A binder for this site had to satisfy greasy and charged groups at close quarters, on a surface made largely of loops. Aromatic rings and prolines offered places to bury side chains, but among them lay acids, bases and backbone groups that give up their water only at a cost. The target was nucleoside 2-deoxyribosyltransferase from Coccomyxa viridis, and the binder was an 82-residue minibinder. All structures and outcomes described here were computed, and none was tested by experiment.

Target sequence: MQPHIYLAGPTCFLGNARELYDDLKARCLTLGMVALSPCDSCVTDDGSAADAQSIRSRNLDMIKQCDAVLADLRPFRGPSADCGTVYECGYASALNKPVIAYYVWQDITYRDKVLAGISQDGAAIENFGLFDNVMLAAGLDSTHETPEDAVQALATRFNTISVPQHE

Starting binder sequence: MSEELKRLKELGKRSFKIVTEQYVEPGSYSEEMAQFGINLVFIRVLKNVKSKKIRKELEKFLKEGAKEVMKKYREVQAKAAQ

In silico complex, binder last:
């Protein structure tokens, strides 16, 4: 059975969400993996949008069913990644599932991003040399600058790019 | 052109392409977020540059790249408003 990959990120909030999901799903499929997005399970019996609890439960259940998480960790509404995405990364890590990230520049620290922003709150800024908060950045299996490289890393991890079909 | 300058110009080009993908192409971000992304490219390219001559040349190059990102931003915003 092909590995199932949960697509985490602020993607659903973006103006080009459909294009991004379609591209990621196609890239994964080309490399022998099945990508799942949060939108894949948004239909209810009454045809209405699910409430927040239902959305959360379905997304967490999708992560349980997946073999790995591919996470968009771009700065989103601030210097850090989207908080919902970070939560999903932590959930996957607790389940011992790989979390592979993209839109990460390891050479740009969290401190760099805070100081590049326009808001200063006077609080101390963590300075571990990591690209984001320690709870997120220190727990990832790998980080990549582009989604293309991250998808390739997943394919390598699952040995889906080998020919012929083995075992 | 020195090998350092050449490599850092390429880094800048690659980084501006990523910023365009992240903050311009969605069409939903503010100008401030596009500028935040541009600022990160400047930081990335310049943070370890010690030569004043190389730094000055990189700043000129990066300013031109930033103009191109903002030109694309305005084009995407104009199209999204239609």
């Amino acid at each position: 059975m092909q590995p199932h990959i949960y697509l985490a990120g602020p993607t659903c909030f973006l103006g080009n969400a459909r294009e991004l999901y379609d591209d990621l799903k196609a890239r994964c499929l080309t490399l022998g993996m099945v990508a799942l997005s949060p939108c894949d399970s948004c239909v209810t019996d009454d045809g209405s949008a699910a409430d927040a609890q239902s959305i959360r439960s379905r997304n967490l259940d999708m992560i349980k069913q997946c073999d790995a998480v591919l996470a968009d960790l771009r700065p989103f509404r601030g210097p850090s990644a989207d908080c919902g995405t970070v939560y999903e990364c932590g959930y996957a890590s607790a389940l011992n599932k790989p979390v592979i990230a993209y839109y990460v520049w390891q050479d740009i620290t969290y401190r760099d991003k805070v100081l590049a922003g326009i808001s200063q709150d006077g609080a101390a800024i963590e300075n571990f040399g990591l690209f984001d908060n320690v709870m997120l950045a220190a727990g990832l299996d790998s980080t990549h600058e582009t989604p293309e490289d991250a998808v390739q890393a997943l394919a390598t991890r699952f040995n889906t790019i080998s020919v012929p079909q083995h075992e | 052109m020195s090998e350092e300058l050449k490599r850092l110009k390429e880094l800048g080009k690659r980084s501006f392409k990523i910023v365009t993908e992240q903050y311009v192409e969605p069409g939903s971000y503010s100008e401030e977020m596009a500028q935040f992304g541009i600022n990160l490219v400047f930081i990335r390219v310049l943070k370890n540059v010690k030569s004043k001559k190389i730094r000055k040349e990189l700043e000129k190059f990066l300013k031109e790249g930033a103009k191109e990102v903002m030109k694309k931003y305005r084009e995407v915003q104009a199209k999204a408003a239609q």

The binder's first helix lay against the target's Tyr103, Trp105 and Glu145, and the following loop reached target Leu14 to Asn16. Its second helix ran from target Pro75 towards Asp107 and Asp112. Each mutant was made from, and compared with, the best design so far, called the reference.

The E25F, F36V mutant was predicted to bind far less strongly than the starting design. Phe36, on the binder's second helix, had rested against target Pro75, Ala116 and Gly117, whereas valine only grazed Pro75. In the binder's loop, Phe25 found no lasting partner. The pose shifted, and binder Glu21 lost its hydrogen bond to target Tyr103. Neither mutation could be blamed individually.

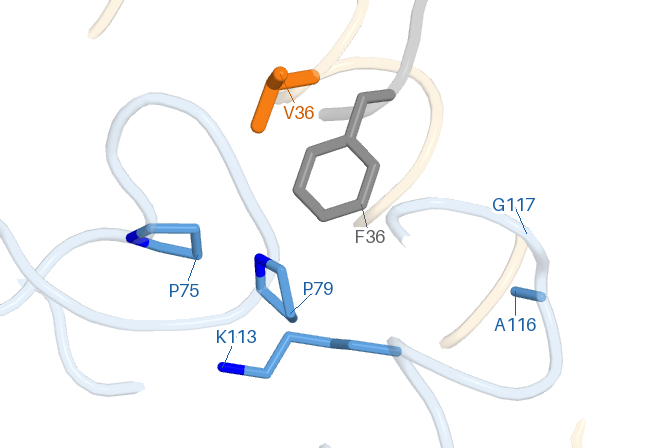
F36V beside target Pro75, Ala116 and Gly117, with the old side chain in gray, the new one in orange and target residues in blue. The close-ups each come from a single predicted structure, whose polar contacts are dashed; the discussion ignores those that don't recur across predictions.

Next, M33G and R44Q were examined together. Predicted binding was greatly diminished, and no reliable pose emerged. On the second helix, Met33 had made no steady contact, but Arg44 had lain against target Trp105 and Ile108 and formed salt bridges with Asp107 and Glu145. Neutral glutamine cannot form those bridges, though glycine might also have loosened the helix.

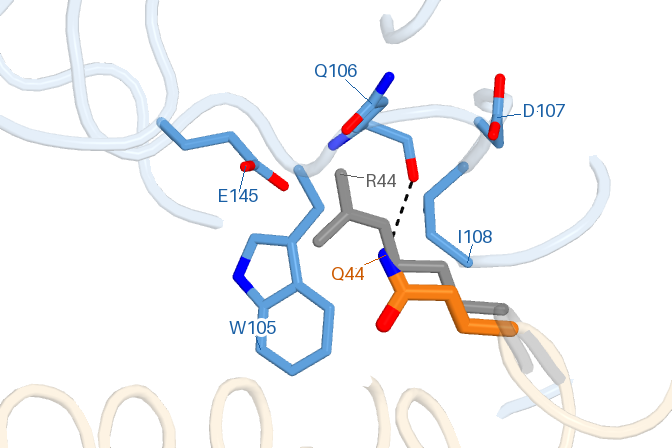
R44Q among target Trp105, Asp107, Ile108 and Glu145.

In the Q22E, R44Y mutant, the modelled association was far weaker than in the reference, again without a trustworthy pose. Gln22, on the first helix, had touched target Arg74 and Tyr103. The pair added a negative charge there and removed a positive one at position 44, a plausible handicap against an acidic patch.

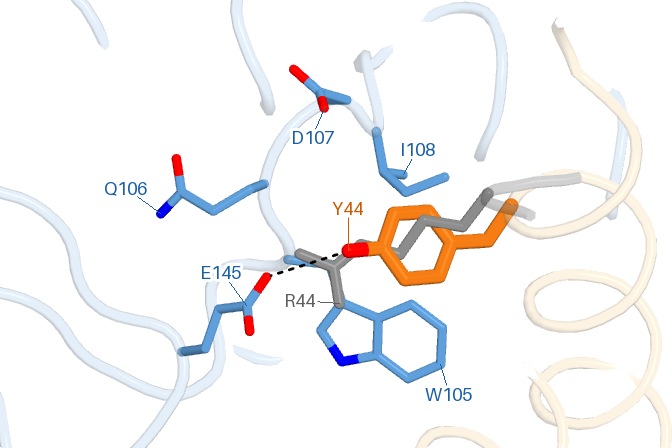
R44Y with target Trp105, Asp107, Ile108 and Glu145.

The I18L, E21R mutant was predicted to bind more strongly. On the first helix, Leu18 kept isoleucine's contacts with target Trp105 and Glu145 but not those with Tyr103 and Thr146. Arg21 preserved the hydrogen bond to target Tyr103, reached Pro147 and formed a salt bridge with Glu148. Swapping an acid for a base beside that glutamate seemed the likeliest benefit, although it was not tested alone. Both mutations entered the reference.

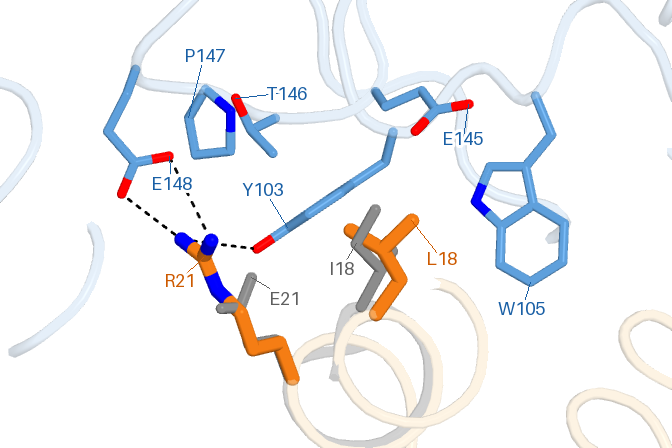
I18L and E21R beside target Tyr103, Trp105, Glu145, Pro147 and Glu148.

Q22M and G37A were then combined, and predicted binding was enhanced. Met22 gave up glutamine's hydrogen bond to target Trp105, kept the backbone hydrogen bond to Arg74, and lay against Arg74 and Tyr103. Binder Tyr29 also gained a hydrogen bond to target Arg74. Ala37 had no steady target contact, but alanine favors a helix more than glycine does and may have steadied the second one. Both were carried forward.

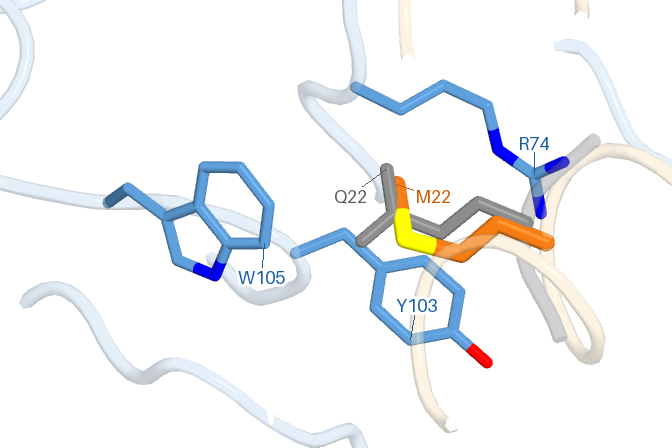
Q22M next to target Arg74, Tyr103 and Trp105.

In the L18F, M22F mutant, the computed interaction was much weaker than in the reference. Both rings touched target Tyr103, but position 22 lost its backbone hydrogen bond to target Arg74, and binder Arg21 lost hold of Tyr103 and Pro147. Bulky rings one helical turn apart may have kept the first helix from seating properly.

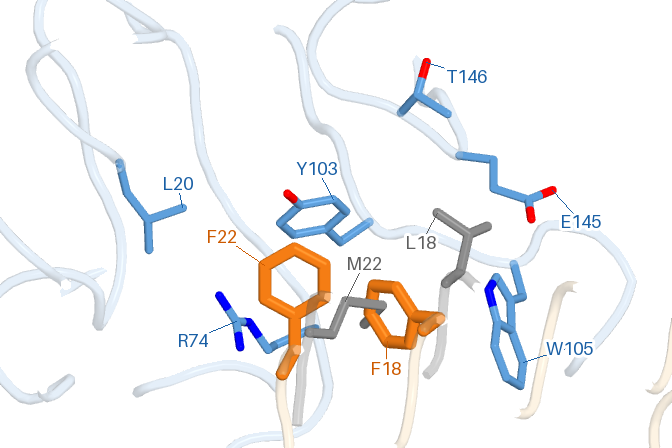
L18F and M22F against target Arg74, Tyr103 and Trp105.

The F36K, I43F mutant was expected to bind much less tightly. Lys36 retained none of phenylalanine's contacts with target Pro75, Pro79, Lys113, Ala116 and Gly117. Further along the second helix, Phe43 met target Ile108 and Asp112, as isoleucine had. A positive charge near target Lys113 could have been unwelcome, as could the extra bulk at 43.

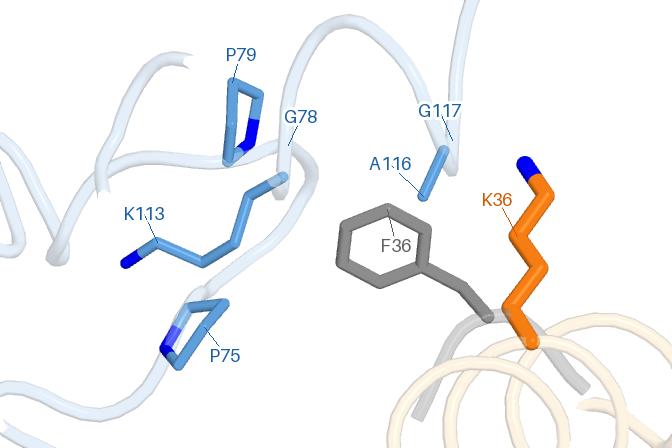
F36K near target Pro75, Pro79, Lys113, Ala116 and Gly117.

R44H was examined alone, and predicted binding was diminished. Histidine still touched target Trp105 and Ile108, but a hydrogen bond to Asp107 replaced the salt bridges to Asp107 and Glu145. This suggested that a shorter, mostly neutral side chain could do only part of arginine's job.

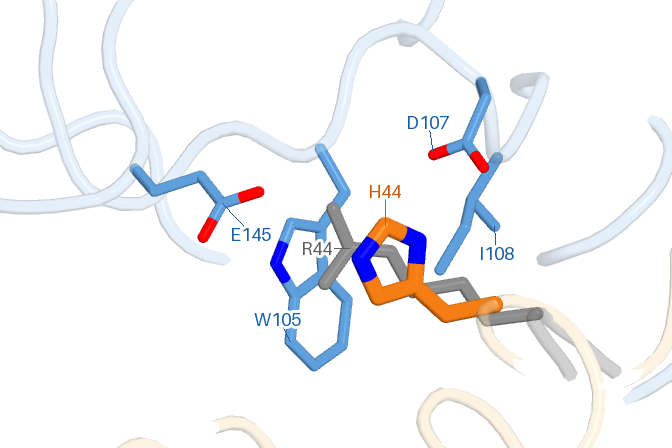
R44H amid target Trp105, Asp107, Ile108 and Glu145.

In the R44W mutant, the predicted attachment was far weaker than in the reference. Tryptophan lay against target Trp105, Asp107 and Ile108, yet had neither the salt bridges nor histidine's hydrogen bond. Covering this patch was apparently no substitute for pairing with its acids.

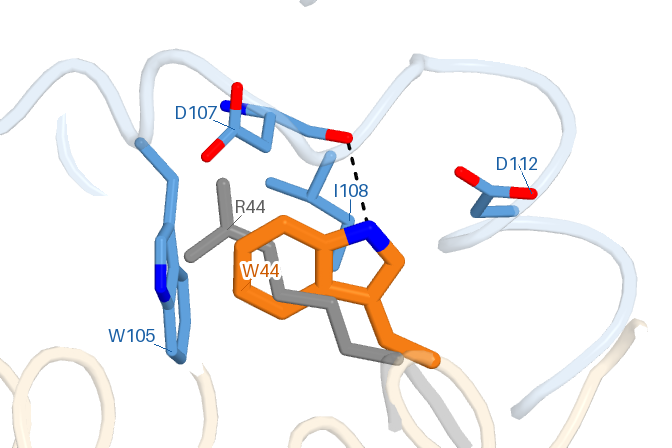
R44W with target Trp105, Asp107, Ile108 and Asp112, the old binder laid onto the new pose.

The M33W, F36Y mutant was predicted to bind about as strongly as the reference. Methionine at 33 had by then come to touch target Pro75, and tryptophan extended this to Arg77 and Gly78. Tyr36 left the target's prolines but kept Ala116 and Gly117 and hydrogen-bonded to the Lys113 backbone. Binder Arg21 lost its hydrogen bond to target Tyr103. Gains and losses may have cancelled, and the reference stood.

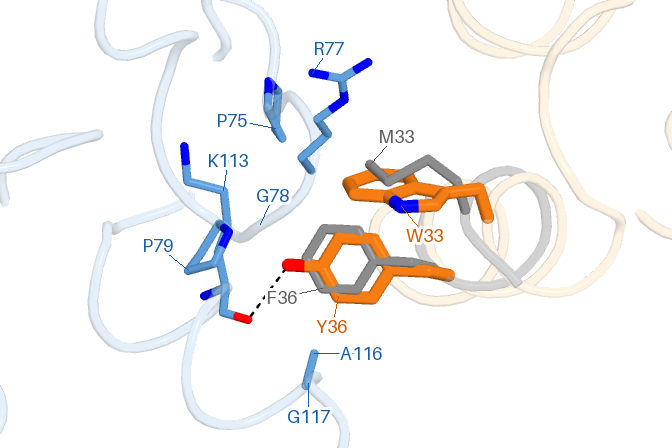
M33W and F36Y beside target Pro75, Arg77, Gly78, Lys113 and Ala116.

When K47I was examined, computed binding was reduced. Lys47, on the second helix, had formed a salt bridge with target Asp112 and a hydrogen bond to the Asp107 backbone. Isoleucine could make neither and merely brushed Asp112, while binder Ile43 slipped off target Ile108 and Asp112. The lysine's charged tip seemed to hold this stretch of helix down.

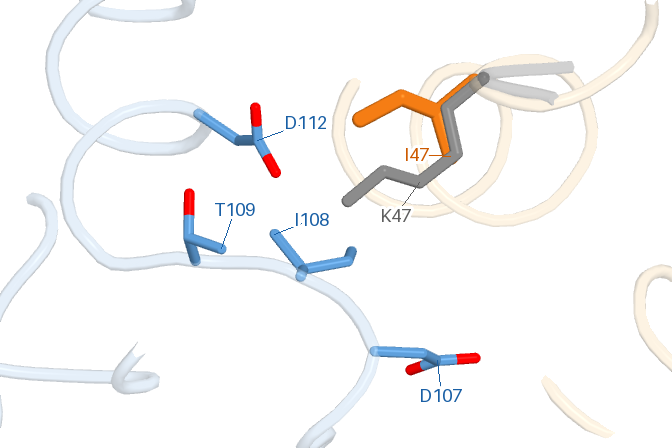
K47I near target Asp107, Ile108 and Asp112.

In the R14P, E25M mutant, the modelled association was about as strong as in the reference. Proline removed the salt bridge between the binder's first-helix Arg14 and target Glu145. Met25 settled against target Leu14 and Asn16, where glutamate had only skimmed Asn16. Either the bridge mattered little or the new packing repaid it. Neither mutation was kept.

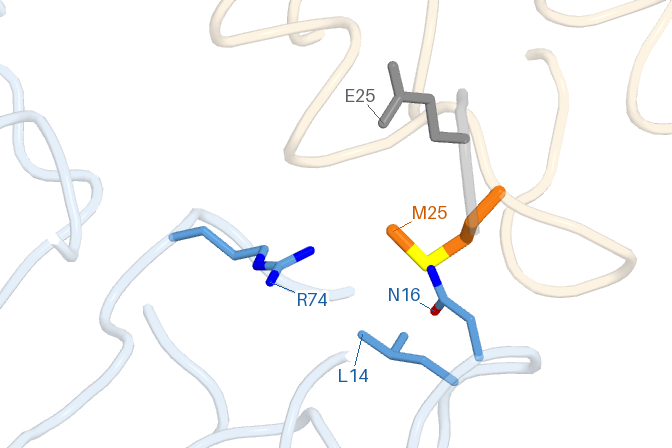
E25M alongside target Leu14, Asn16 and Arg74.

The F36S mutant was expected to bind about as well as the reference, which was retained. Serine lost all of phenylalanine's steady contacts, but the binder's loop found new ones, with Pro26 hydrogen-bonding through its backbone to target Asn16 and touching Leu20. These may have compensated. The ring therefore appeared dispensable, and its loss alone could not explain the earlier double mutants.

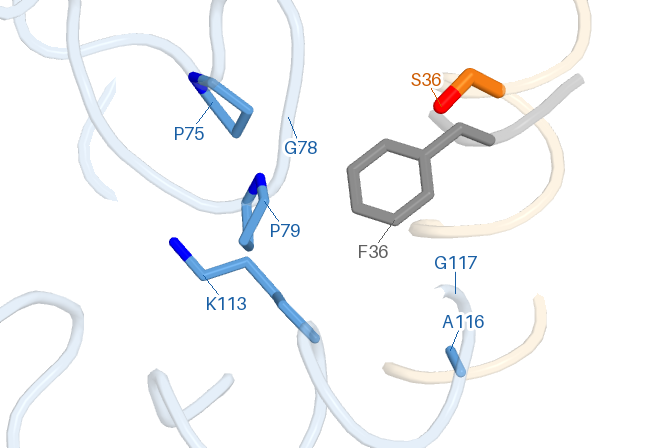
F36S facing target Pro75, Pro79, Lys113, Ala116 and Gly117.

The loop mutation S28G was examined next, and predicted binding was enhanced. Serine had touched target Leu14 and hydrogen-bonded to the Gly15 backbone, whereas glycine scarcely reached Leu14. However, binder Pro26 gained the same contacts with target Asn16 and Leu20 seen in F36S, and binder Tyr29 packed against Arg74. Glycine's backbone freedom may have let its neighbors fit better. This mutant became the reference.

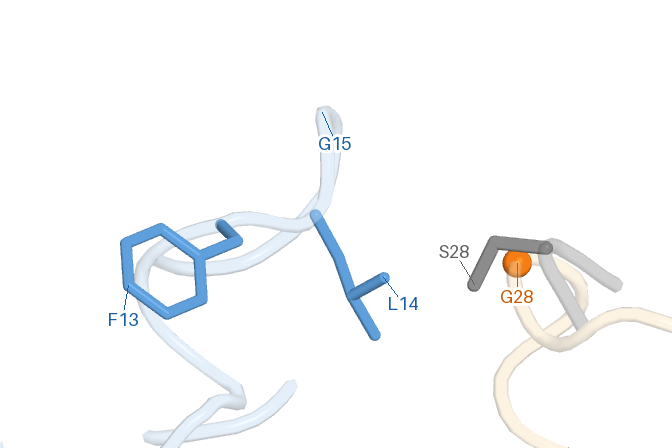
S28G beside target Phe13, Leu14 and Gly15.

In the Y29K, R44H mutant, the computed interaction was weaker than in the reference. Tyr29, in the loop, had nestled among target Leu14, Arg74 and Phe76 and hydrogen-bonded to Arg74, but lysine made no lasting contact. His44 again traded the salt bridges for a hydrogen bond to target Asp107. Since R44H had already lowered predicted binding alone, the tyrosine's contribution stayed uncertain.

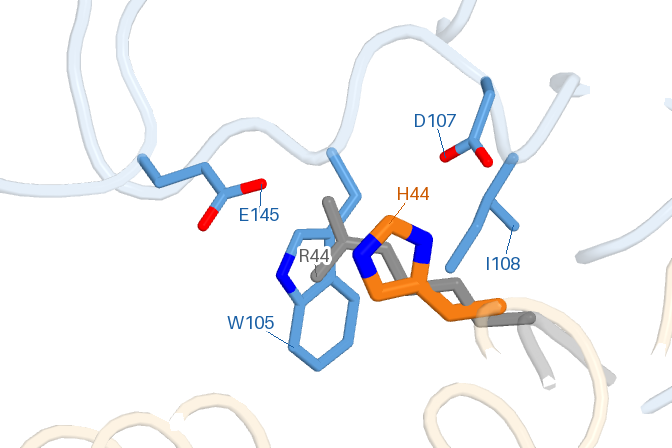
R44H near target Trp105, Asp107, Ile108 and Glu145.

The L18R, F36L mutant was predicted to bind far less strongly. Arg18 gained a salt bridge with target Glu145 and touched Trp105 and Thr146, but lacked leucine's contact with Tyr103. Leu36 had no steady partner, and binder Met33 left target Pro75 and Arg77. Placing a charge against the aromatic patch may have been costly, but the contacts did not settle the cause.

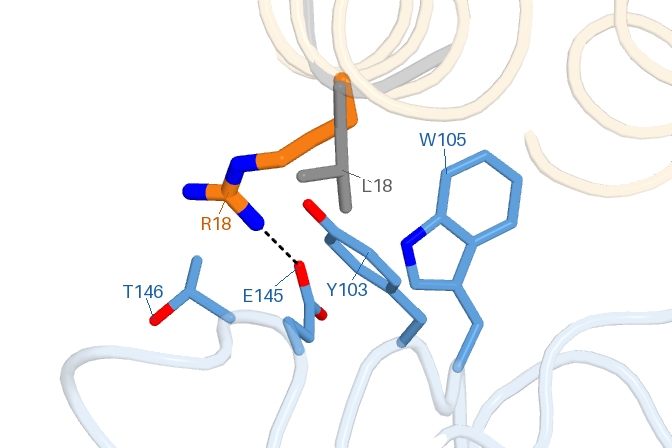
L18R among target Tyr103, Trp105, Glu145 and Thr146.

The best design overall thus carried I18L, E21R, Q22M, S28G and G37A. It was predicted to bind far better than the starting design, with a confidently modelled interface.

Final binder sequence: MSEELKRLKELGKRSFKLVTRMYVEPGGYSEEMAQFAINLVFIRVLKNVKSKKIRKELEKFLKEGAKEVMKKYREVQAKAAQ

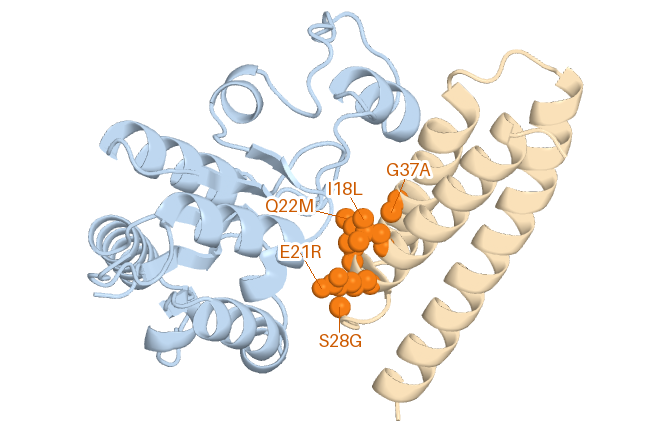
The whole final complex, with the target in pale blue, the binder in pale orange and side chains that differ from the start as orange spheres.

Taken together, the predictions favored long, positively charged side chains facing the target's acids. The clearest cases were binder Arg44, between target Asp107 and Glu145, and binder Lys47, beside Asp112. Arg21, opposite target Glu148, fitted the same pattern, though it arrived in a pair. Against target Tyr103, Trp105 and Arg74, they favored nonaromatic hydrophobic residues, with leucine at 18 and methionine at 22. They also favored glycine at 28, in a loop that rested on the target through Pro26 and Tyr29, while alanine at 37 may have supported the second helix.

Position 36 was less demanding than its packing implied, since serine was tolerated alone and tyrosine in a pair, although pairs containing valine, leucine or lysine fared badly. The predictions argued against removing the charge at 44 or 47 and against placing rings at both 18 and 22, and more tentatively against arginine at 18.